Side-chain requirements for a minibinder against CutA

The site considered here on CutA, a bacterial divalent-cation tolerance protein, mixes nonpolar and charged chemistry. Hydrophobic side chains and prolines lie among numerous glutamates, so a binder must cover the nonpolar surface without stripping water from polar groups that it cannot pair. The starting point is a 69-residue minibinder that approaches this surface with two helices.

Target sequence: MTGINIVLTTCPSTEVAESIARKLVDEKLAACVNIISSVQSIYKWKGEVCAESECLLLIKTSVDRTEELKRMICEIHPYELPEVVVLNSTDGLKEYFEWVNNSVKREV

Starting binder sequence: QRRRRRYLYRIEGVYDIMVAVSSSPSIPRFRSPEARAILRRKLERLLRRAERAGDREAVRLARRYLAEV

Co-folded model of the target and the binder:
Amino acid sequence: MTGINIVLTTCPSTEVAESIARKLVDEKLAACVNIISSVQSIYKWKGEVCAESECLLLIKTSVDRTEELKRMICEIHPYELPEVVVLNSTDGLKEYFEWVNNSVKREV
Amino acid sequence: QRRRRRYLYRIEGVYDIMVAVSSSPSIPRFRSPEARAILRRKLERLLRRAERAGDREAVRLARRYLAEV
């Protein structure tokens, strides 16, 4: 484990994605958020296959901040049951991971 | 002076998302309740938590936002 997680969530629009991303960075819950704006979500709902256009947020944070991050997403997300998936990083550029960790440290 | 921001940023976040949803075309997801209704309920829950915590600034802000929506 590198001490860094990538957290995924999807949003209904770019405006929503930007608002969520800014709040997470402002709260020091995320070091960086990438917004991928043209994601097609395909799923089965009540017997039908549905397709919708969404935005995907790739959120970089530390393991230590991940629980607070998940709570914040759930509290502000426009969906009742938002997609929130945590991926543990296993390797990468050490200096980048150091930057992520430092960016989300709480003030003492 | 240090400020505890336990509820304030969450309340601001919900309101900012409500505004973002209002400025975009509405696309119902999963045929669920309207996003504004969901966000209003989340804001009301945050207000109750802020009241129990005695966070007067968060309470004032949440009440202001609820009156606008």
């Amino acid at each position: 484990m590198t001490g860094i997680n990538i957290v995924l969530t999807t949003c209904p629009s770019t405006e929503v994605a930007e608002s969520i991303a800014r709040k997470l960075v402002d709260e020091k819950l995320a070091a960086c958020v990438n917004i991928i704006s043209s994601v097609q979500s395909i799923y089965k709902w009540k017997g039908e296959v549905c397709a919708e256009s969404e935005c995907l947020l790739l959120i970089k944070t530390s393991v230590d901040r991940t629980e607070e991050l998940k709570r914040m997403i759930c509290e502000i997300h426009p969906y009742e049951l938002p997609e929130v998936v945590v991926l543990n990083s296993t390797d990468g550029l050490k200096e980048y991971f150091e930057w992520v960790n430092n960016s989300v440290k709480r003030e003492v | 002076q240090r400020r505890r921001r336990r509820y304030l940023y969450r309340i601001e976040g919900v309101y900012d998302i409500m505004v973002a949803v209002s400025s975009s075309p509405s696309i119902p997801r999963f045929r669920s309740p309207e996003a504004r209704a969901i966000l209003r309920r989340k804001l009301e829950r945050l207000l109750r938590r802020a009241e129990r915590a005695g966070d007067r600034e968060a309470v004032r802000l949440a009440r202001r936002y609820l009156a606008e929506v």

All structures and binding effects described here are computed rather than measured, and may be mistaken. Each design is made from and compared with the baseline, the best design up to that point. Residues of CutA are always marked as the target's, and all others belong to the binder.

(1) R29Y+K42Q alters two basic residues in helix 2. R29 forms salt bridges with target E52 and E54 and rests against target Y79, while K42 hydrogen-bonds to the backbone of target C74, H77 and Y79. The design underperforms the starting binder in silico. No reliable binding arrangement emerges, plausibly because neither neutral replacement reproduces the charged interactions, although the two effects cannot be separated.

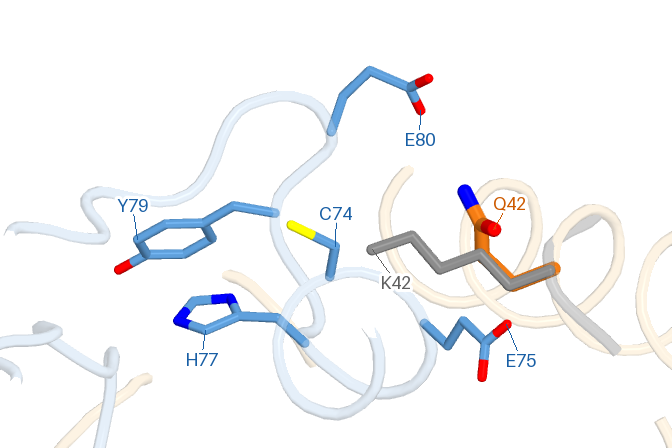
K42Q overlaid on the baseline pose near target C74, H77 and Y79, with the old side chain gray, the new one orange and target residues blue. Each close-up shows one of several predicted models, with close polar atoms joined by dashes; the discussion ignores those that don't recur across predictions.

(2) In A20V+F30Y, the helix 1 alanine lies against target E15 and V16, whereas the helix 2 phenylalanine has no persistent contact. This pair underperforms in silico, and its placement on CutA is uncertain. A branched valine may crowd the target helix, but a cost from the tyrosine hydroxyl is also possible.

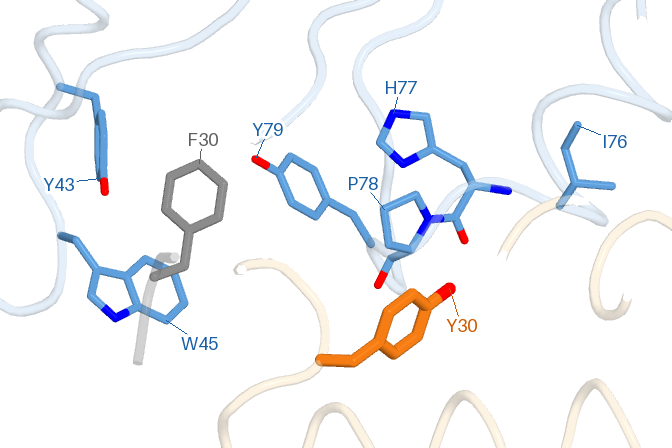
F30Y overlaid on the baseline pose, with target Y43, W45, P78 and Y79.

(3) V14M+S24R replaces a helix 1 valine that meets target I76 and a loop serine that grazes target S13 and E15. In silico, the result underperforms the baseline. It has no well-defined pose, so the idea that the longer side chains lack room remains an inference.

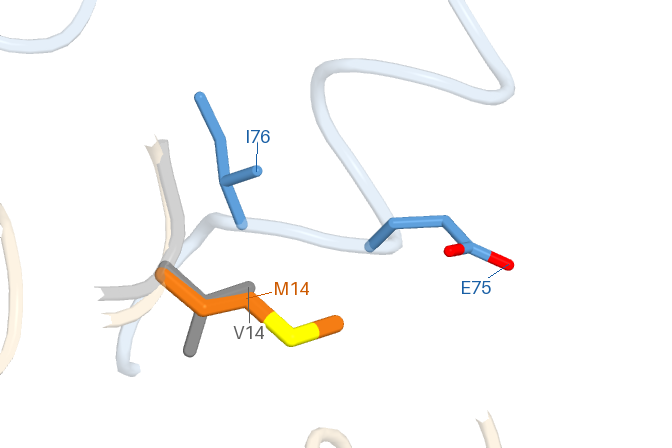
V14M beside target E75 and I76.

(4) Y9A+I17V shortens two side chains in helix 1. Y9 leans on target E27, and I17 spans target V16, S19, I20, I76 and P78. The design outperforms the starting binder in silico and becomes the baseline. A9 still meets target E27 and adds a backbone hydrogen bond with target K23, while V17 retains target I76 and P78. Elsewhere, S24 gains a hydrogen bond to target S13 and P28 reaches target E52. Together, the smaller residues may let the binder settle more favorably.

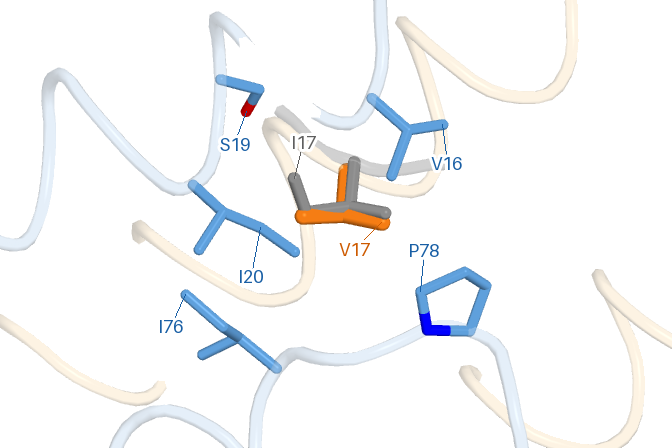
I17V among target V16, S19, I20, I76 and P78.

(5) E12A+F30L replaces the helix 1 glutamate that pairs with target K23, along with the noncontacting F30. Performance in silico is about level with the baseline, which is retained. A12 only brushes target K23, and L30 finds no lasting partner. The salt bridge appears dispensable, perhaps because water competes well for both charges.

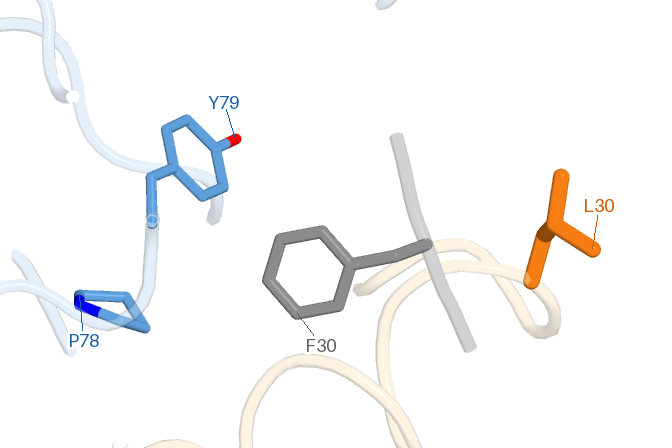
F30L near target P78 and Y79.

(6) Q1G+R10A changes the N-terminal residue, which has no stable contact, and an arginine in helix 1. R10 lies against target M72 and E75 and forms a salt bridge with the latter, but also sits near the like charge of target R71. The pair outperforms the baseline in silico and is carried forward. A10 preserves the packing, G1 remains unengaged, D16 gains a backbone hydrogen bond with target S19, and E12 comes near the like charge of target E27. Relief of repulsion or crowding at position 10 may outweigh the lost salt bridge.

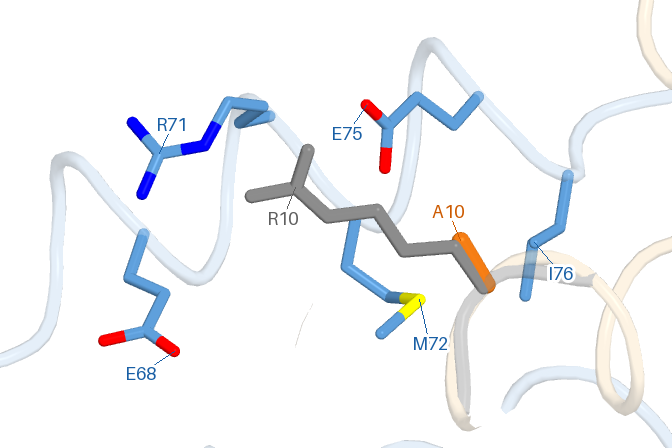
R10A with target R71, M72 and E75.

(7) In A9L+L46I, the alanine contacts target K23 and E27, and the helix 2 leucine just reaches target E75. The design underperforms in silico. Both replacements keep those contacts, but D16 loses its bond to target S19 and E12 moves away from target E27. Helix 1 may have shifted, though the local contacts do not explain the result.

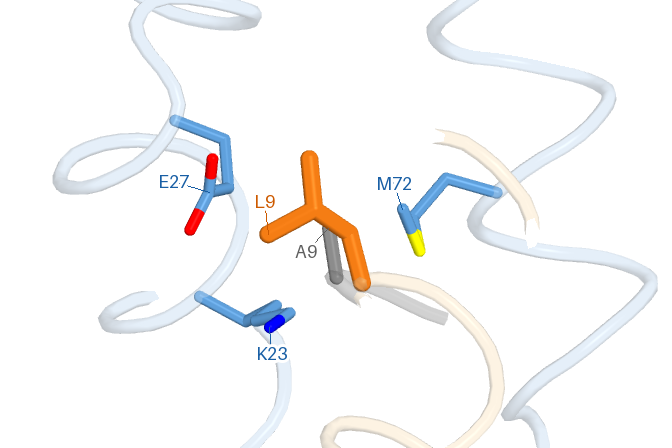
A9L beside target K23, E27 and M72.

(8) A20L+L39A enlarges the residue facing target E15 and V16 and truncates a helix 2 leucine resting on target P78. It underperforms in silico by a wide margin. L20 keeps the same neighbors, whereas A39 loses contact. Although R6 now meets target E68 and V21 meets target P78, the backbone hydrogen bonds of A9 and D16 disappear. Adding bulk on one helix while removing it from the other probably disturbs the binder's seating.

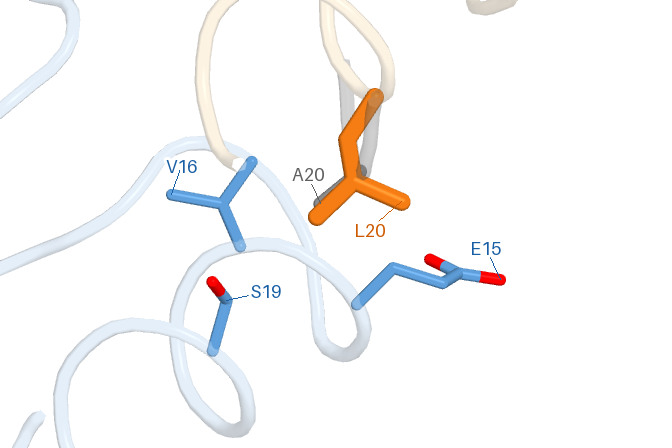
A20L facing target E15, V16 and S19.

(9) A35G+R45F concerns two helix 2 residues in marginal contact, A35 with target P78 and R45 with target E80. The combination underperforms in silico. G35 still skims target P78, F45 has no regular partner, and the bond from D16 to target S19 is lost. Glycine may loosen the helix, while phenylalanine gives up a positive charge near an acidic surface.

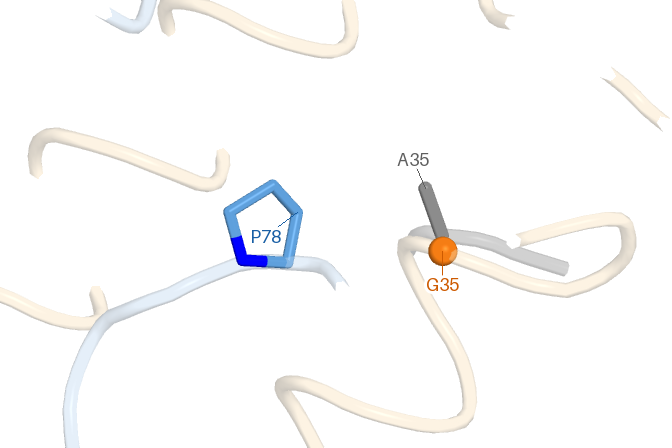
A35G next to target P78.

(10) A10I+R29Q replaces the alanine against target M72 and E75, together with R29, which in this baseline no longer holds a target contact. The design roughly matches the baseline in silico and is not adopted. I10 meets the same target residues, and Q29 stays unengaged. Position 10 therefore seems to have room for a larger nonpolar group without profiting from it.

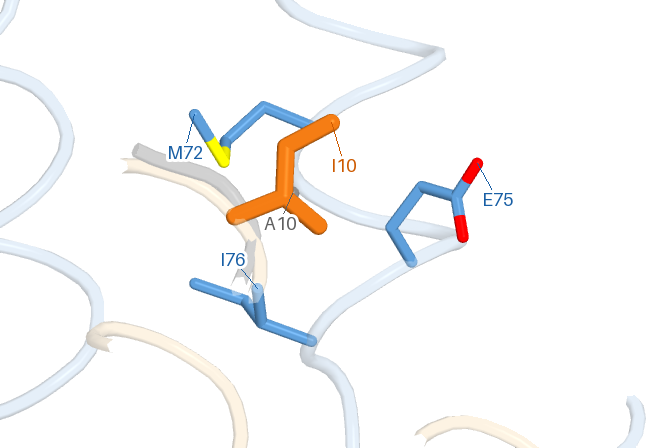
A10I with target M72, E75 and I76.

(11) F30M+K42I changes the noncontacting F30 and the lysine that bonds to the backbone of target C74, H77 and Y79. In silico it underperforms severely, and no dependable pose is obtained. The isoleucine side chain cannot donate hydrogen bonds to backbone carbonyls. Since position 30 tolerates leucine in design 5, losing the lysine is the likelier cause, consistent with design 1.

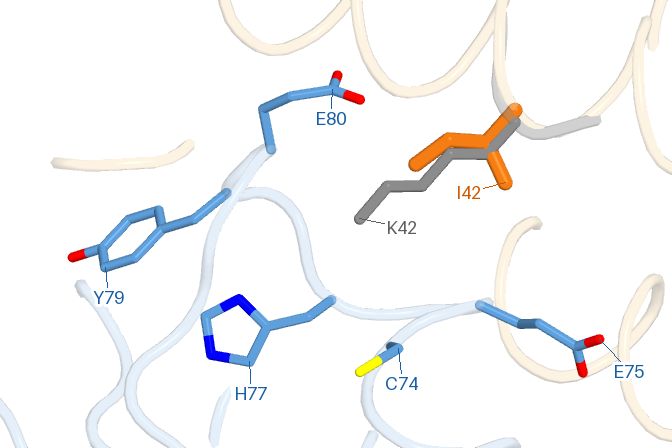
K42I overlaid on the baseline pose near target C74, H77 and Y79.

(12) In S23P+L39M, the serine lies late in helix 1, lightly touching target E15, and the leucine covers target P78. This design underperforms in silico. M39 spreads across target I76, H77 and P78, but P23 loses contact, and the hydrogen bonds from D16 to target S19 and from S24 to target S13 vanish. Proline may distort the helix end and adjoining loop, although methionine could also fit less well.

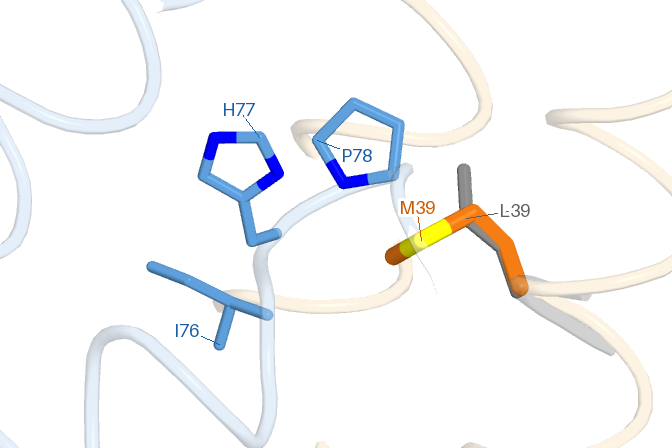
L39M against target I76, H77 and P78.

(13) G13S+V17T introduces two hydroxyl groups into helix 1, where G13 narrowly reaches target K23 and I76 and V17 sits against target I76 and P78. The pair underperforms heavily in silico. Its binding geometry is unresolved, but serine may intrude where the helices approach closely, and threonine would put a polar group against a nonpolar patch.

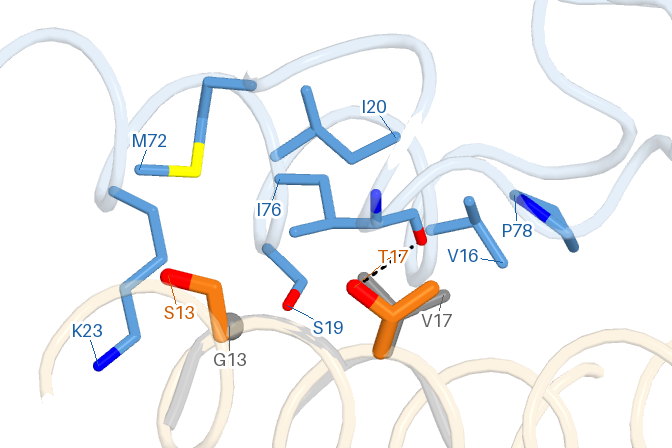
G13S+V17T with target I20, K23, I76 and P78.

(14) E12I+V14I substitutes the salt-bridge partner of target K23 and the valine touching target I76. The design greatly underperforms in silico and cannot be placed reliably. Because design 5 tolerates removal of the E12 charge, added bulk at either position is the more plausible explanation, and crowding at position 14 would agree with design 3.

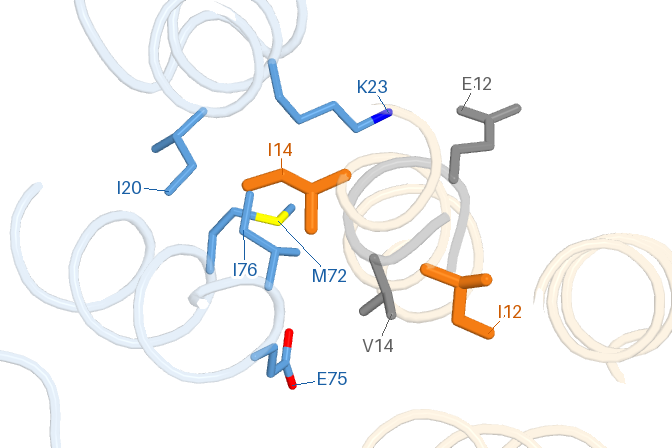
E12I+V14I overlaid on the baseline pose near target K23, M72 and I76.

(15) V14A+A35H changes that same valine on target I76 and the alanine at the edge of target P78. Outperforming the baseline in silico, this design replaces it. A14 still meets target I76, and H35 lies against target P12, P78 and Y79. I38, L39 and K42 add packing with target P78, I76 and E75, respectively, although D16 loses its bond to target S19. The smaller residue may permit a closer approach while the imidazole covers the target's rings, but neither substitution is tested alone.

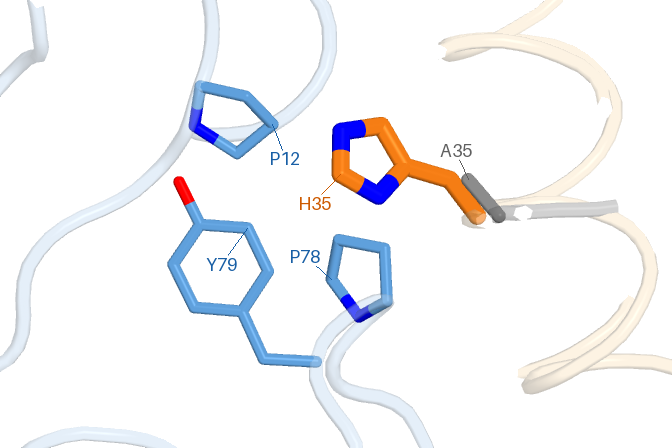
A35H among target P12, P78 and Y79.

(16) P25G+I38T replaces a loop proline that grazes target E15 and a helix 2 isoleucine lying across target P78, Y79 and E80. The result underperforms in silico. G25 has no sustained contact, T38 keeps the same partners, and R6 gains a salt bridge with target E75. These contacts leave the decline unexplained, though a more flexible loop or reduced nonpolar burial could contribute.

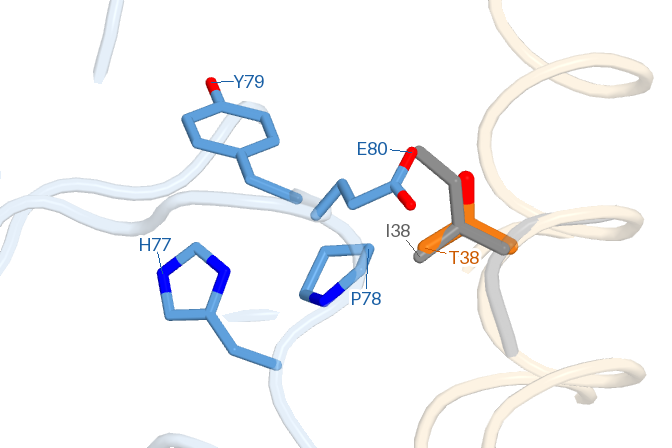
I38T beside target P78, Y79 and E80.

(17) In G13E+R31N, the glycine makes glancing contact with target K23 and I76, and the helix 2 arginine pairs with target E52. By a large margin, the design underperforms in silico, leaving no trustworthy pose. As in design 13, a side chain at position 13 may not fit, and asparagine also forfeits the salt bridge.

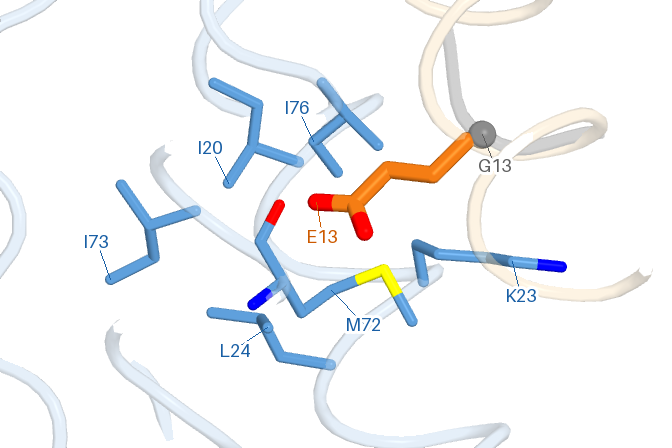
G13E overlaid on the baseline pose near target I20, K23, L24 and I76.

(18) A14G+L39S alters two residues that contact target I76, with the leucine also covering target P78. It underperforms markedly in silico, and the baseline stands. No convincing complex is predicted. Both substitutions remove nonpolar surface from the same patch, and glycine may also destabilize helix 1; the outcome echoes the truncation of L39 in design 8.

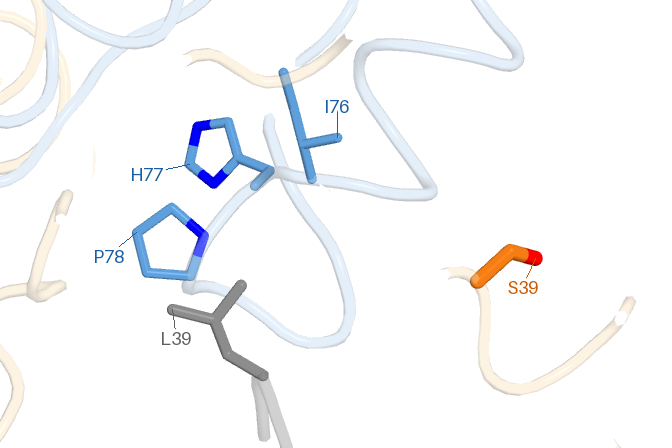
L39S overlaid on the baseline pose near target I76, H77 and P78.

The best design overall is design 15, which carries Q1G+Y9A+R10A+V14A+I17V+A35H. It far outperforms the starting binder in silico, and its interface is predicted with confidence.

Final binder sequence: GRRRRRYLAAIEGAYDVMVAVSSSPSIPRFRSPEHRAILRRKLERLLRRAERAGDREAVRLARRYLAEV

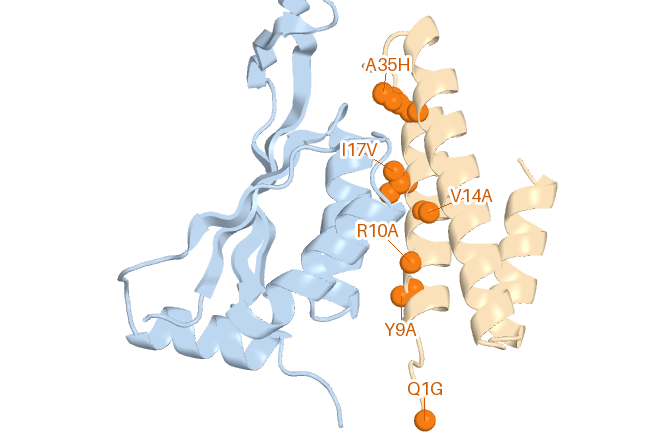
The final complex, with the target pale blue, the binder pale orange and side chains that differ from the start as orange spheres.

The predictions favor a binder that surrounds target I76 and P78 with small residues from helix 1 and larger ones from helix 2. On helix 1, the preferred face has alanine at positions 9, 10, 14 and 20, glycine at 13 and valine at 17, with isoleucine also tolerated at 10. On helix 2, H35 supplies a ring against target P12, P78 and Y79, and I38 and L39 provide aliphatic packing. The best-supported polar requirement is lysine at position 42, directed at the backbone of target C74, H77 and Y79. Around this center, S24 hydrogen-bonds to target S13, and arginines pair with glutamates: R31 with target E52, R41 and R45 with target E80, and R49 with target E75.

Because substitutions come in pairs, individual preferences remain inferences. The predictions argue against added bulk at positions 9, 13, 14 and 20, polar replacements at 17, 38 and 39, shortening L39, replacing K42, and introducing glycine or proline into the helices. They also favor a neutral residue at position 10, where a positive charge would lie close to target R71.